The target was the T3SS negative regulator GrlR from Bradyrhizobium.

Target sequence: MIIPGKYSVWFKTPVGEGAGVVEFGADGTLAGGDSTFAYAGYWTQQGEHFKASLSARRVEPGPPGVFGLDEIDIVVSGRSVDGSSTLCTGFAKQAPGLRLEVELVRIAADHGERA

Starting minibinder: MNFRKITKEQFDNYLDDIKEEYKDKDVKITKLWGDEFIEPYEVIIDGEVYYVAYLNEDVILMVEMWKKN

Folding the sequences together gives this model.
């Protein structure tokens, strides 16, 4: 199961790779970004399977993104057993032929949630 | 994107239904790639490009067909 909180994200397509940070909100929200893109969307899970629907939009000048576009809608699907490390895959609505690989690694446990 | 909960058989029938609905046209359906989680398809109908995808979770979720921009 995905544990709500902050995750380091690494992602790759055939045309590039990158890294960023995302927060899985307990309310089903998903937010984050990297040095050039902002991410926003929603996630759900049932059992050990989860999915997310999010947008990624460029907010700073920089190299091309891993889909070669500045605004994309992404679907991600995966399985998380213990919530600490998760491999999943996805695609962009604008370029579904490019397979997106994603690795999520939990950064910090419950900083704000325990306060 | 819109998700619809279906069976694998229903998804296969959906692809066949596209071919039957557009049997008077040039229809080409190609699996773009696939793994244990996702199978996206390209559907070309008389040169117009569409996509549909299938997510393999505990239940099957279809991403409803959309047109390429």
């Amino acid at each position: 199961m995905i544990i709500p909180g902050k995750y380091s994200v690494w992602f790759k397509t055939p045309v590039g790779e990158g890294a960023g940070v995302v927060e899985f909100g307990a309310d089903g929200t998903l937010a984050g970004g990297d040095s050039t893109f902002a991410y926003a969307g929603y996630w759900t899970q049932q059992g050990e399977h989860f999915k997310a629907s999010l947008s990624a939009r460029r907010v700073e000048p920089g190299p091309p993104g891993v889909f070669g576009l500045d605004e994309i809608d992404i679907v991600v699907s995966g399985r998380s057993v213990d919530g600490s490390s998760t491999l999943c895959t996805g695609f962009a609505k604008q370029a579904p032929g490019l397979r997106l690989e994603v690795e999520l690694v939990r950064i910090a446990a419950d900083h704000g949630e325990r306060a | 994107m819109n998700f619809r909960k279906i069976t694998k058989e229903q998804f296969d029938n959906y692809l066949d239904d596209i071919k039957e609905e557009y049997k008077d046209k040039d229809v080409k359906i190609t699996k773009l790639w696939g793994d244990e989680f996702i199978e996206p398809y390209e559907v070309i109908i008389d040169g117009e490009v569409y996509y549909v995808a299938y997510l393999n979770e505990d239940v099957i979720l279809m991403v409803e067909m959309w047109k390429k921009n």

All structures and binding outcomes described here were computed, not measured.

## Step 1: M1W and F37H

Binder M1 lay against target V75, F91 and K93, and binder F37 against target S77, G78 and R79. With M1W and F37H, predicted binding was about the same, so the starting sequence remained the working design. W1 additionally reached target D73 and I74, while H37 lost target R79. A gain and a loss may have cancelled, or neither may have mattered much.

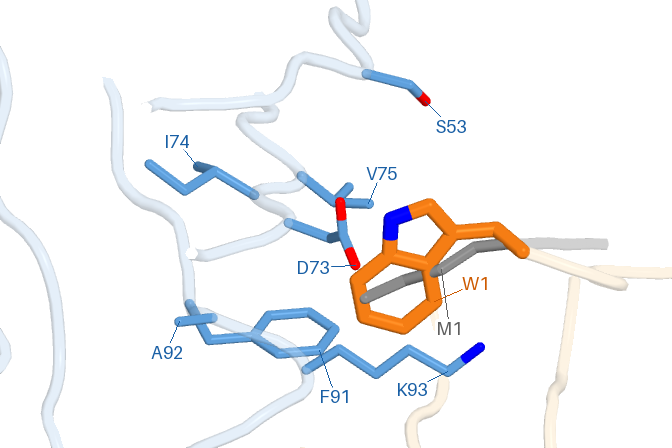
M1W, with the old side chain gray, the new one orange and target residues, including D73, V75, F91 and K93, blue. Each close-up shows one of several predicted models, with close polar atoms joined by dashes; the text goes by what most predictions agree on, which may be fewer bonds.

## Step 2: W33F and D35Q

Binder W33 touched target G90, G97 and R99 and hydrogen-bonded to the target's P96 backbone. In the same loop, D35 hydrogen-bonded to target T89 and formed a salt bridge with R99. W33F and D35Q were predicted to diminish binding greatly and were dropped. No reliable bound structure emerged, plausibly because phenylalanine lacks the indole NH and glutamine lacks the charge.

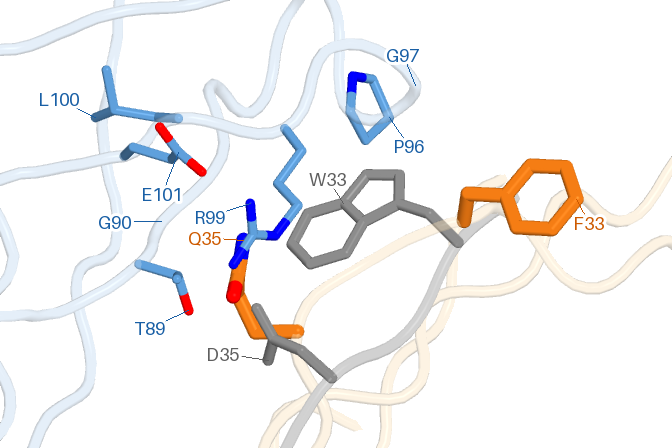
W33F and D35Q overlaid on the earlier pose, near target T89, P96 and R99.

## Step 3: M1Q and W33Y

M1Q put an amide beside target V75, F91 and K93, while W33Y changed the ring by target P96 and R99. The variant underperformed badly in silico, could not be placed with confidence, and was discarded. Tyrosine can donate a hydrogen bond, but probably not from where tryptophan did; M1Q may also have cost nonpolar contact.

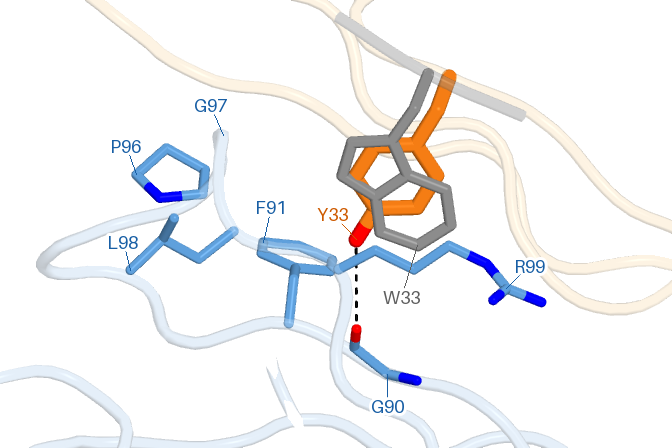
W33Y beside target G90, P96, G97 and R99.

## Step 4: D35Y and E57A

These edits removed two binder acids: D35, the partner of target T89 and R99, and E57, which rested against target H49 and K51. The result was expected to be a far weaker binder and was not kept. Its position was uncertain, but losing negative charge near two basic target residues was a likely cause.

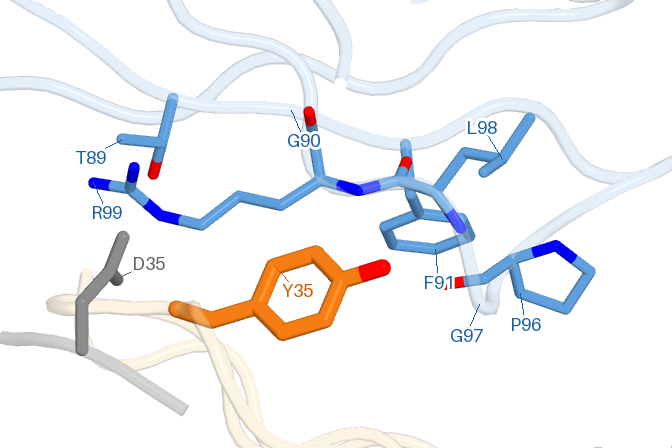
D35Y superimposed on the earlier pose, near target T89 and R99.

## Step 5: F37A and D58N

F37A removed the ring covering target S77, G78 and R79, and D58N neutralized a side chain hydrogen-bonded to target H49. Together they were predicted to diminish binding sharply, and neither was retained. The model gave no dependable complex. Alanine probably left that target strand uncovered, though the lost charge could also have contributed.

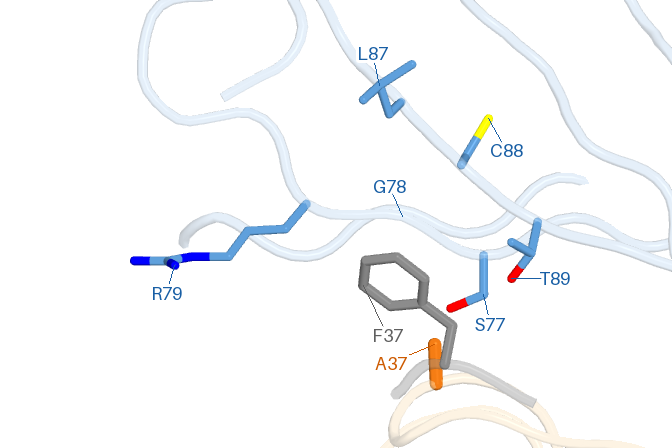
F37A beside target S77, G78 and R79.

## Step 6: A53E and W66D

Binder A53 and W66 both touched target F91; W66 also met target K93 and P96 and hydrogen-bonded to the K93 backbone. Making both acidic gave a design that underperformed severely in silico and was set aside. No clear binding mode remained. Burying carboxylates against a phenyl ring is generally costly, and aspartate could hardly replace tryptophan's broad surface.

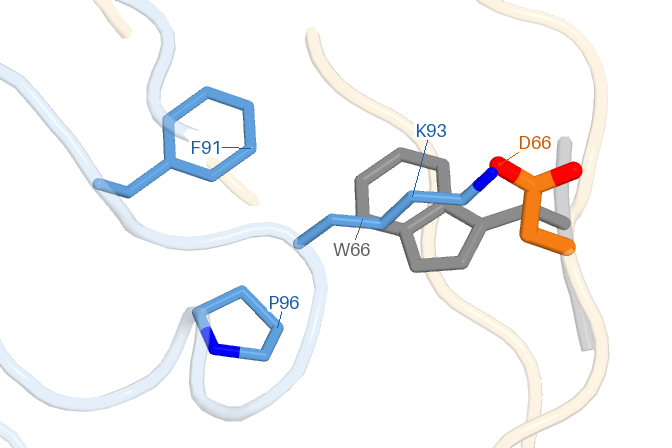
W66D overlaid on the earlier pose, with target F91, K93 and P96.

## Step 7: W33L and E57D

W33L replaced the indole bonded to the target's P96 backbone, and E57D shortened the acid beside target H49 and K51. A much weaker binder was expected, so the working design stood. The variant had no trustworthy placement. Leucine, like phenylalanine and tyrosine, may have lacked the needed combination of shape and hydrogen bonding, although each came with a second edit.

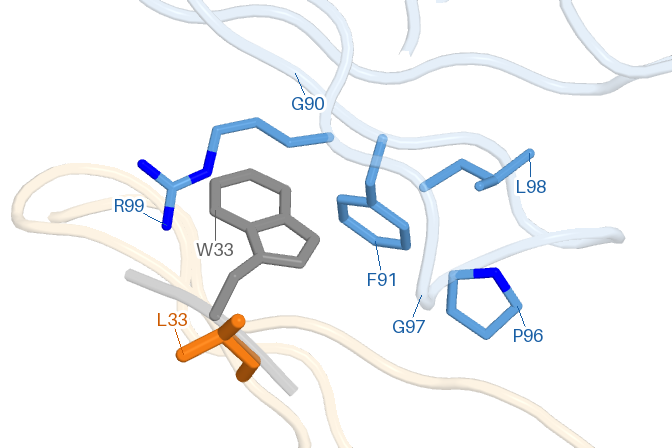
W33L near target G90, P96, G97 and R99.

## Step 8: Y54F and E64L

Binder Y54 and E64, on the third and fourth strands, had no consistent contact with the target. Y54F and E64L were predicted to boost binding, and both entered the working design.

L64 now lay against target K93, while F54 still made no lasting contact. Elsewhere, binder E57 gained a salt bridge to target K51, binder M1 traded target F91 for S53, and binder L61 left target K51. Leucine may have suited the nonpolar stem of the K93 side chain, but its effect could not be separated from that of Y54F.

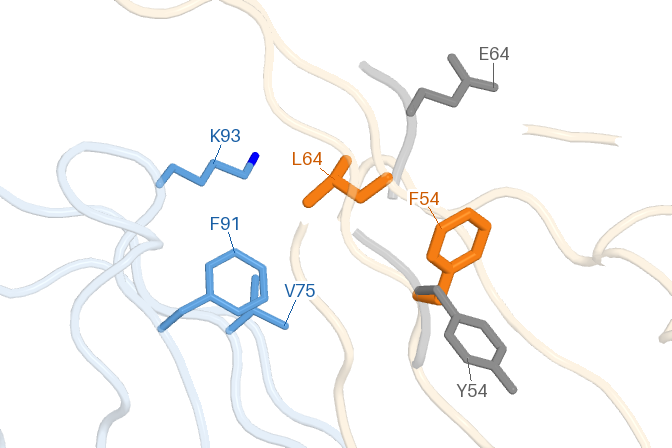
E64L and Y54F, with target V75, F91 and K93.

## Step 9: E42Q and M62F

Binder E42 made no regular target contact, and binder M62 only grazed target K51. With E42Q and M62F, the variant greatly underperformed the new working design in silico and was dropped. It yielded no credible complex, and the earlier contacts did not explain the loss.

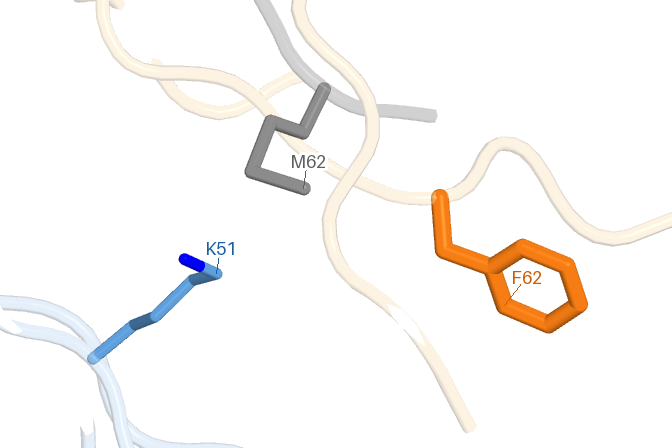
M62F superimposed on the earlier pose, beside target K51.

## Step 10: L32F and D35Y

L32F enlarged a loop residue lying on target P96 and G97, and D35Y replaced the acid engaging target T89 and R99. The pair was predicted to diminish binding steeply and was not adopted. The bound arrangement was unresolved. Two new rings may have crowded the loop, besides removing its salt bridge.

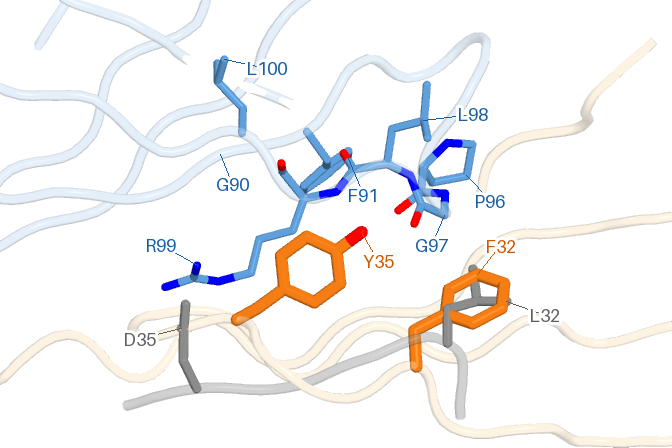
D35Y and L32F overlaid on the earlier pose, near target P96, G97 and R99.

## Step 11: F3S and W33Y

Binder F3 sat against target K51 and V75, and binder W33 against target G90, G97 and R99. The design carrying F3S and W33Y was expected to be a far weaker binder and went no further. It could not be positioned reliably. Shrinking aromatic residues at two separate patches probably gave up too much packing.

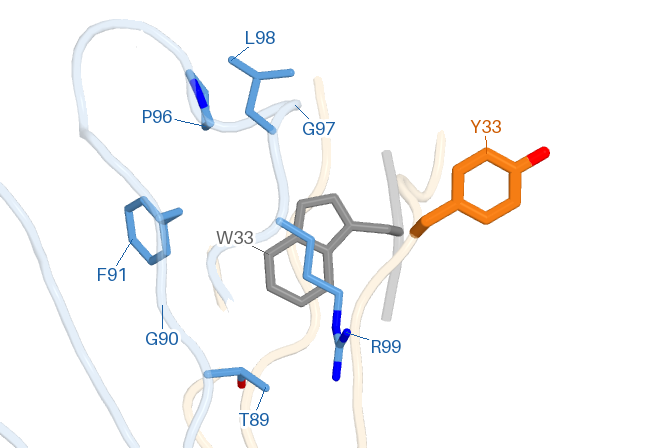
W33Y mapped onto the earlier pose, near target G90, P96 and R99.

## Step 12: D35T and E57R

Binder D35 and E57 formed salt bridges with target R99 and K51, respectively. D35T with E57R underperformed heavily in silico, so both acids stayed. No convincing complex was found. Threonine could not replace the first charge pair, and arginine likely turned the second into a repulsion.

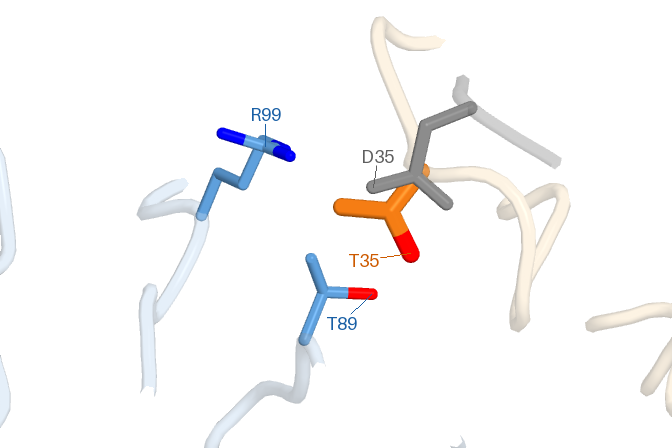
D35T overlaid on the earlier pose, with target T89 and R99.

## Step 13: I38N and E57Q

I38N made a strand residue polar where it met target S77, G90 and F91, and E57Q neutralized the partner of target K51. These edits were predicted to diminish binding greatly and were rejected.

N38 hydrogen-bonded to the backbone and side chain of target T89 and still touched F91, but lost S77 and G90. Q57 touched target H49 and made no salt bridge. Binder W33, L55 and L64 gained contact with target F91, while L55 left target K51 and S77. The new hydrogen bonds apparently did not repay the lost packing and charge pairing.

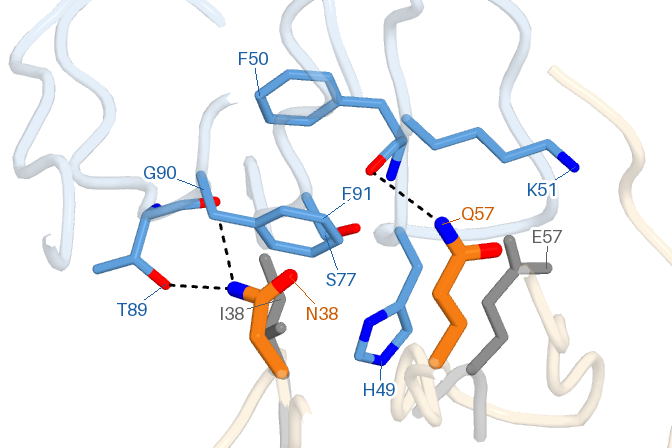
I38N and E57Q, with target H49, K51, T89 and F91.

## Step 14: E57Y and D58T

Binder E57 paired with target K51, and its neighbor D58 hydrogen-bonded to target H49. After E57Y and D58T, a much weaker binder was expected, and the working design was unchanged. Y57 leaned on target H49, while T58 only brushed target H49 and S77. Binder F3 also lost target V75, and binder L55 lost target K51. Removing both acids probably loosened this side of the interface.

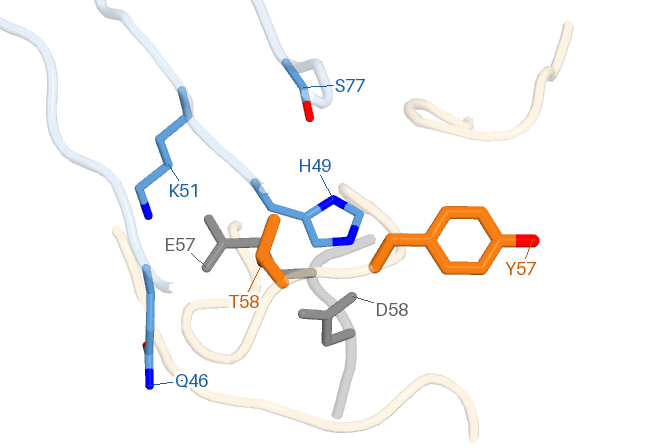
E57Y and D58T near target Q46, H49, K51 and S77.

## Step 15: D35Q and D58H

D35Q replaced the aspartate bound to target T89 and R99, and D58H replaced the one bound to target H49. In silico, the variant underperformed by a wide margin and was discarded. Its placement was doubtful, but the result again suggested that this basic surface favored acidic partners.

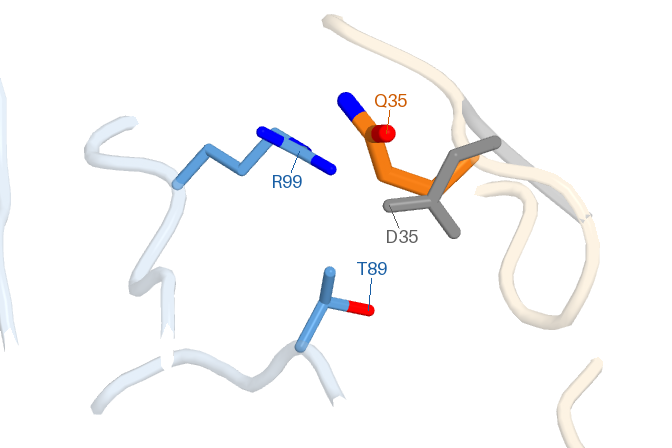
D35Q superimposed on the earlier pose, beside target T89 and R99.

## Step 16: N2E and M62F

N2E altered a loop residue with no persistent target contact, and M62F again enlarged the residue skimming target K51. This combination was predicted to boost binding and became the working design.

F62 now packed against target K51, plausibly along its hydrocarbon stem, while E2 found no steady partner. The same M62F edit had accompanied a large loss in step 9, on the same background. The companion edits therefore mattered: E42Q may have been harmful, N2E helpful, or both.

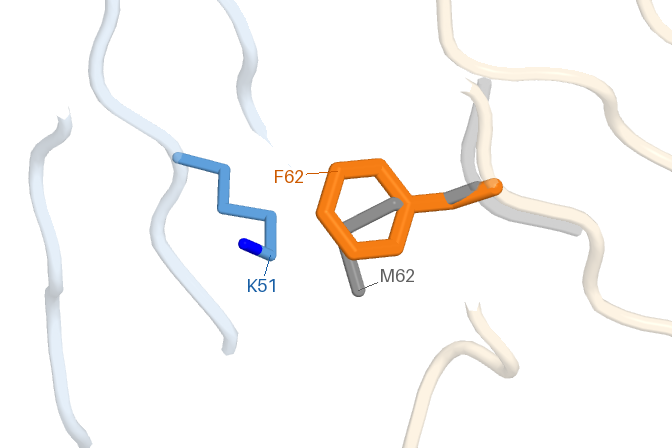
M62F beside target K51.

## Step 17: L32V and P40A

Binder L32 rested on target P96 and G97, and binder P40 lightly touched target P96. L32V and P40A were predicted to diminish binding severely and were left out. No well-defined complex resulted. Valine may have been too short, or losing the rigid proline may have changed the binder's local shape.

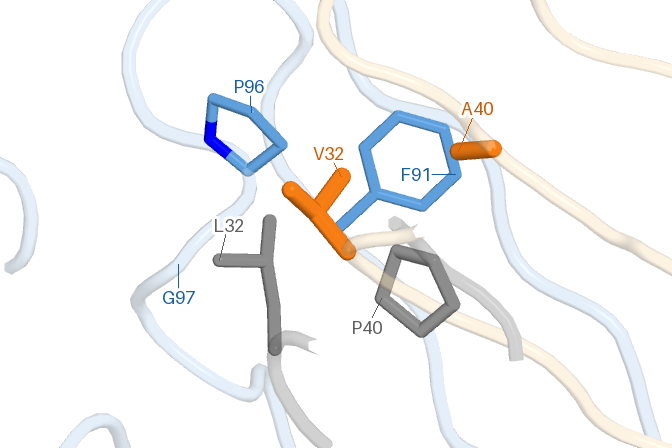
L32V and P40A near target F91, P96 and G97.

## Step 18: Q10E and N56H

Binder Q10, in the helix, had no stable target contact, and binder N56 just reached target H49. With Q10E and N56H, the design was expected to be a stronger binder, and both edits were kept. E10 gained no regular partner, and H56 only grazed target H49 and S77, so direct contacts did not explain the gain.

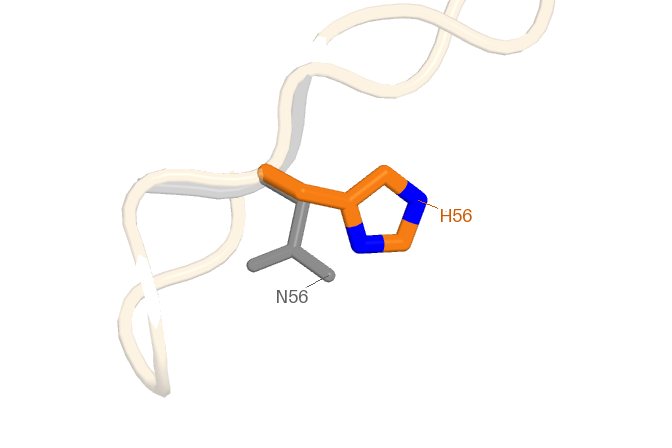
N56H, with no target residue near enough to be drawn.

## The final design and what GrlR favored

The design from step 18 was the best overall, carrying N2E, Q10E, Y54F, N56H, M62F and E64L. It far outperformed the starting design in silico, and its interface was predicted with confidence.

Final sequence: MEFRKITKEEFDNYLDDIKEEYKDKDVKITKLWGDEFIEPYEVIIDGEVYYVAFLHEDVILFVLMWKKN

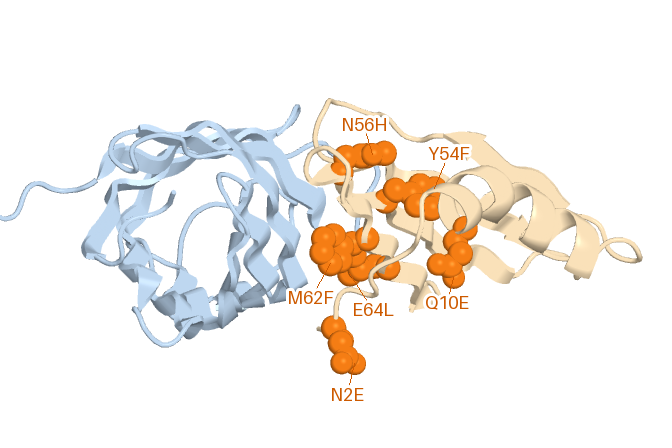
The final complex, with the target pale blue, the binder pale orange and side chains that differ from the start as orange spheres.

Every step paired two edits, so preferences at single positions remain inferences. The predictions favored nonpolar coverage around target F91 and P96, supplied by binder L32, W33, I38, Y51, A53 and W66. Both tryptophans combined broad packing with a hydrogen bond to the target backbone. Binder F37 covered target S77 to R79, while binder F3, L55 and F62 gathered around target K51.

The predictions also favored acids at binder D35 and E57, facing target R99 and K51; every variant that changed either fared far worse. Variants replacing binder D58 did too, although its contact with target H49 was not among those of the final interface.

The modelled results argued against smaller residues at binder position 33, polar or charged residues in the nonpolar center, and removing or reversing the interface acids. Histidine at binder position 37 was tolerated alongside M1W, so a ring may suffice there. All predicted gains came from positions with little or no previous target contact, with the central side chains and both key acids left in place.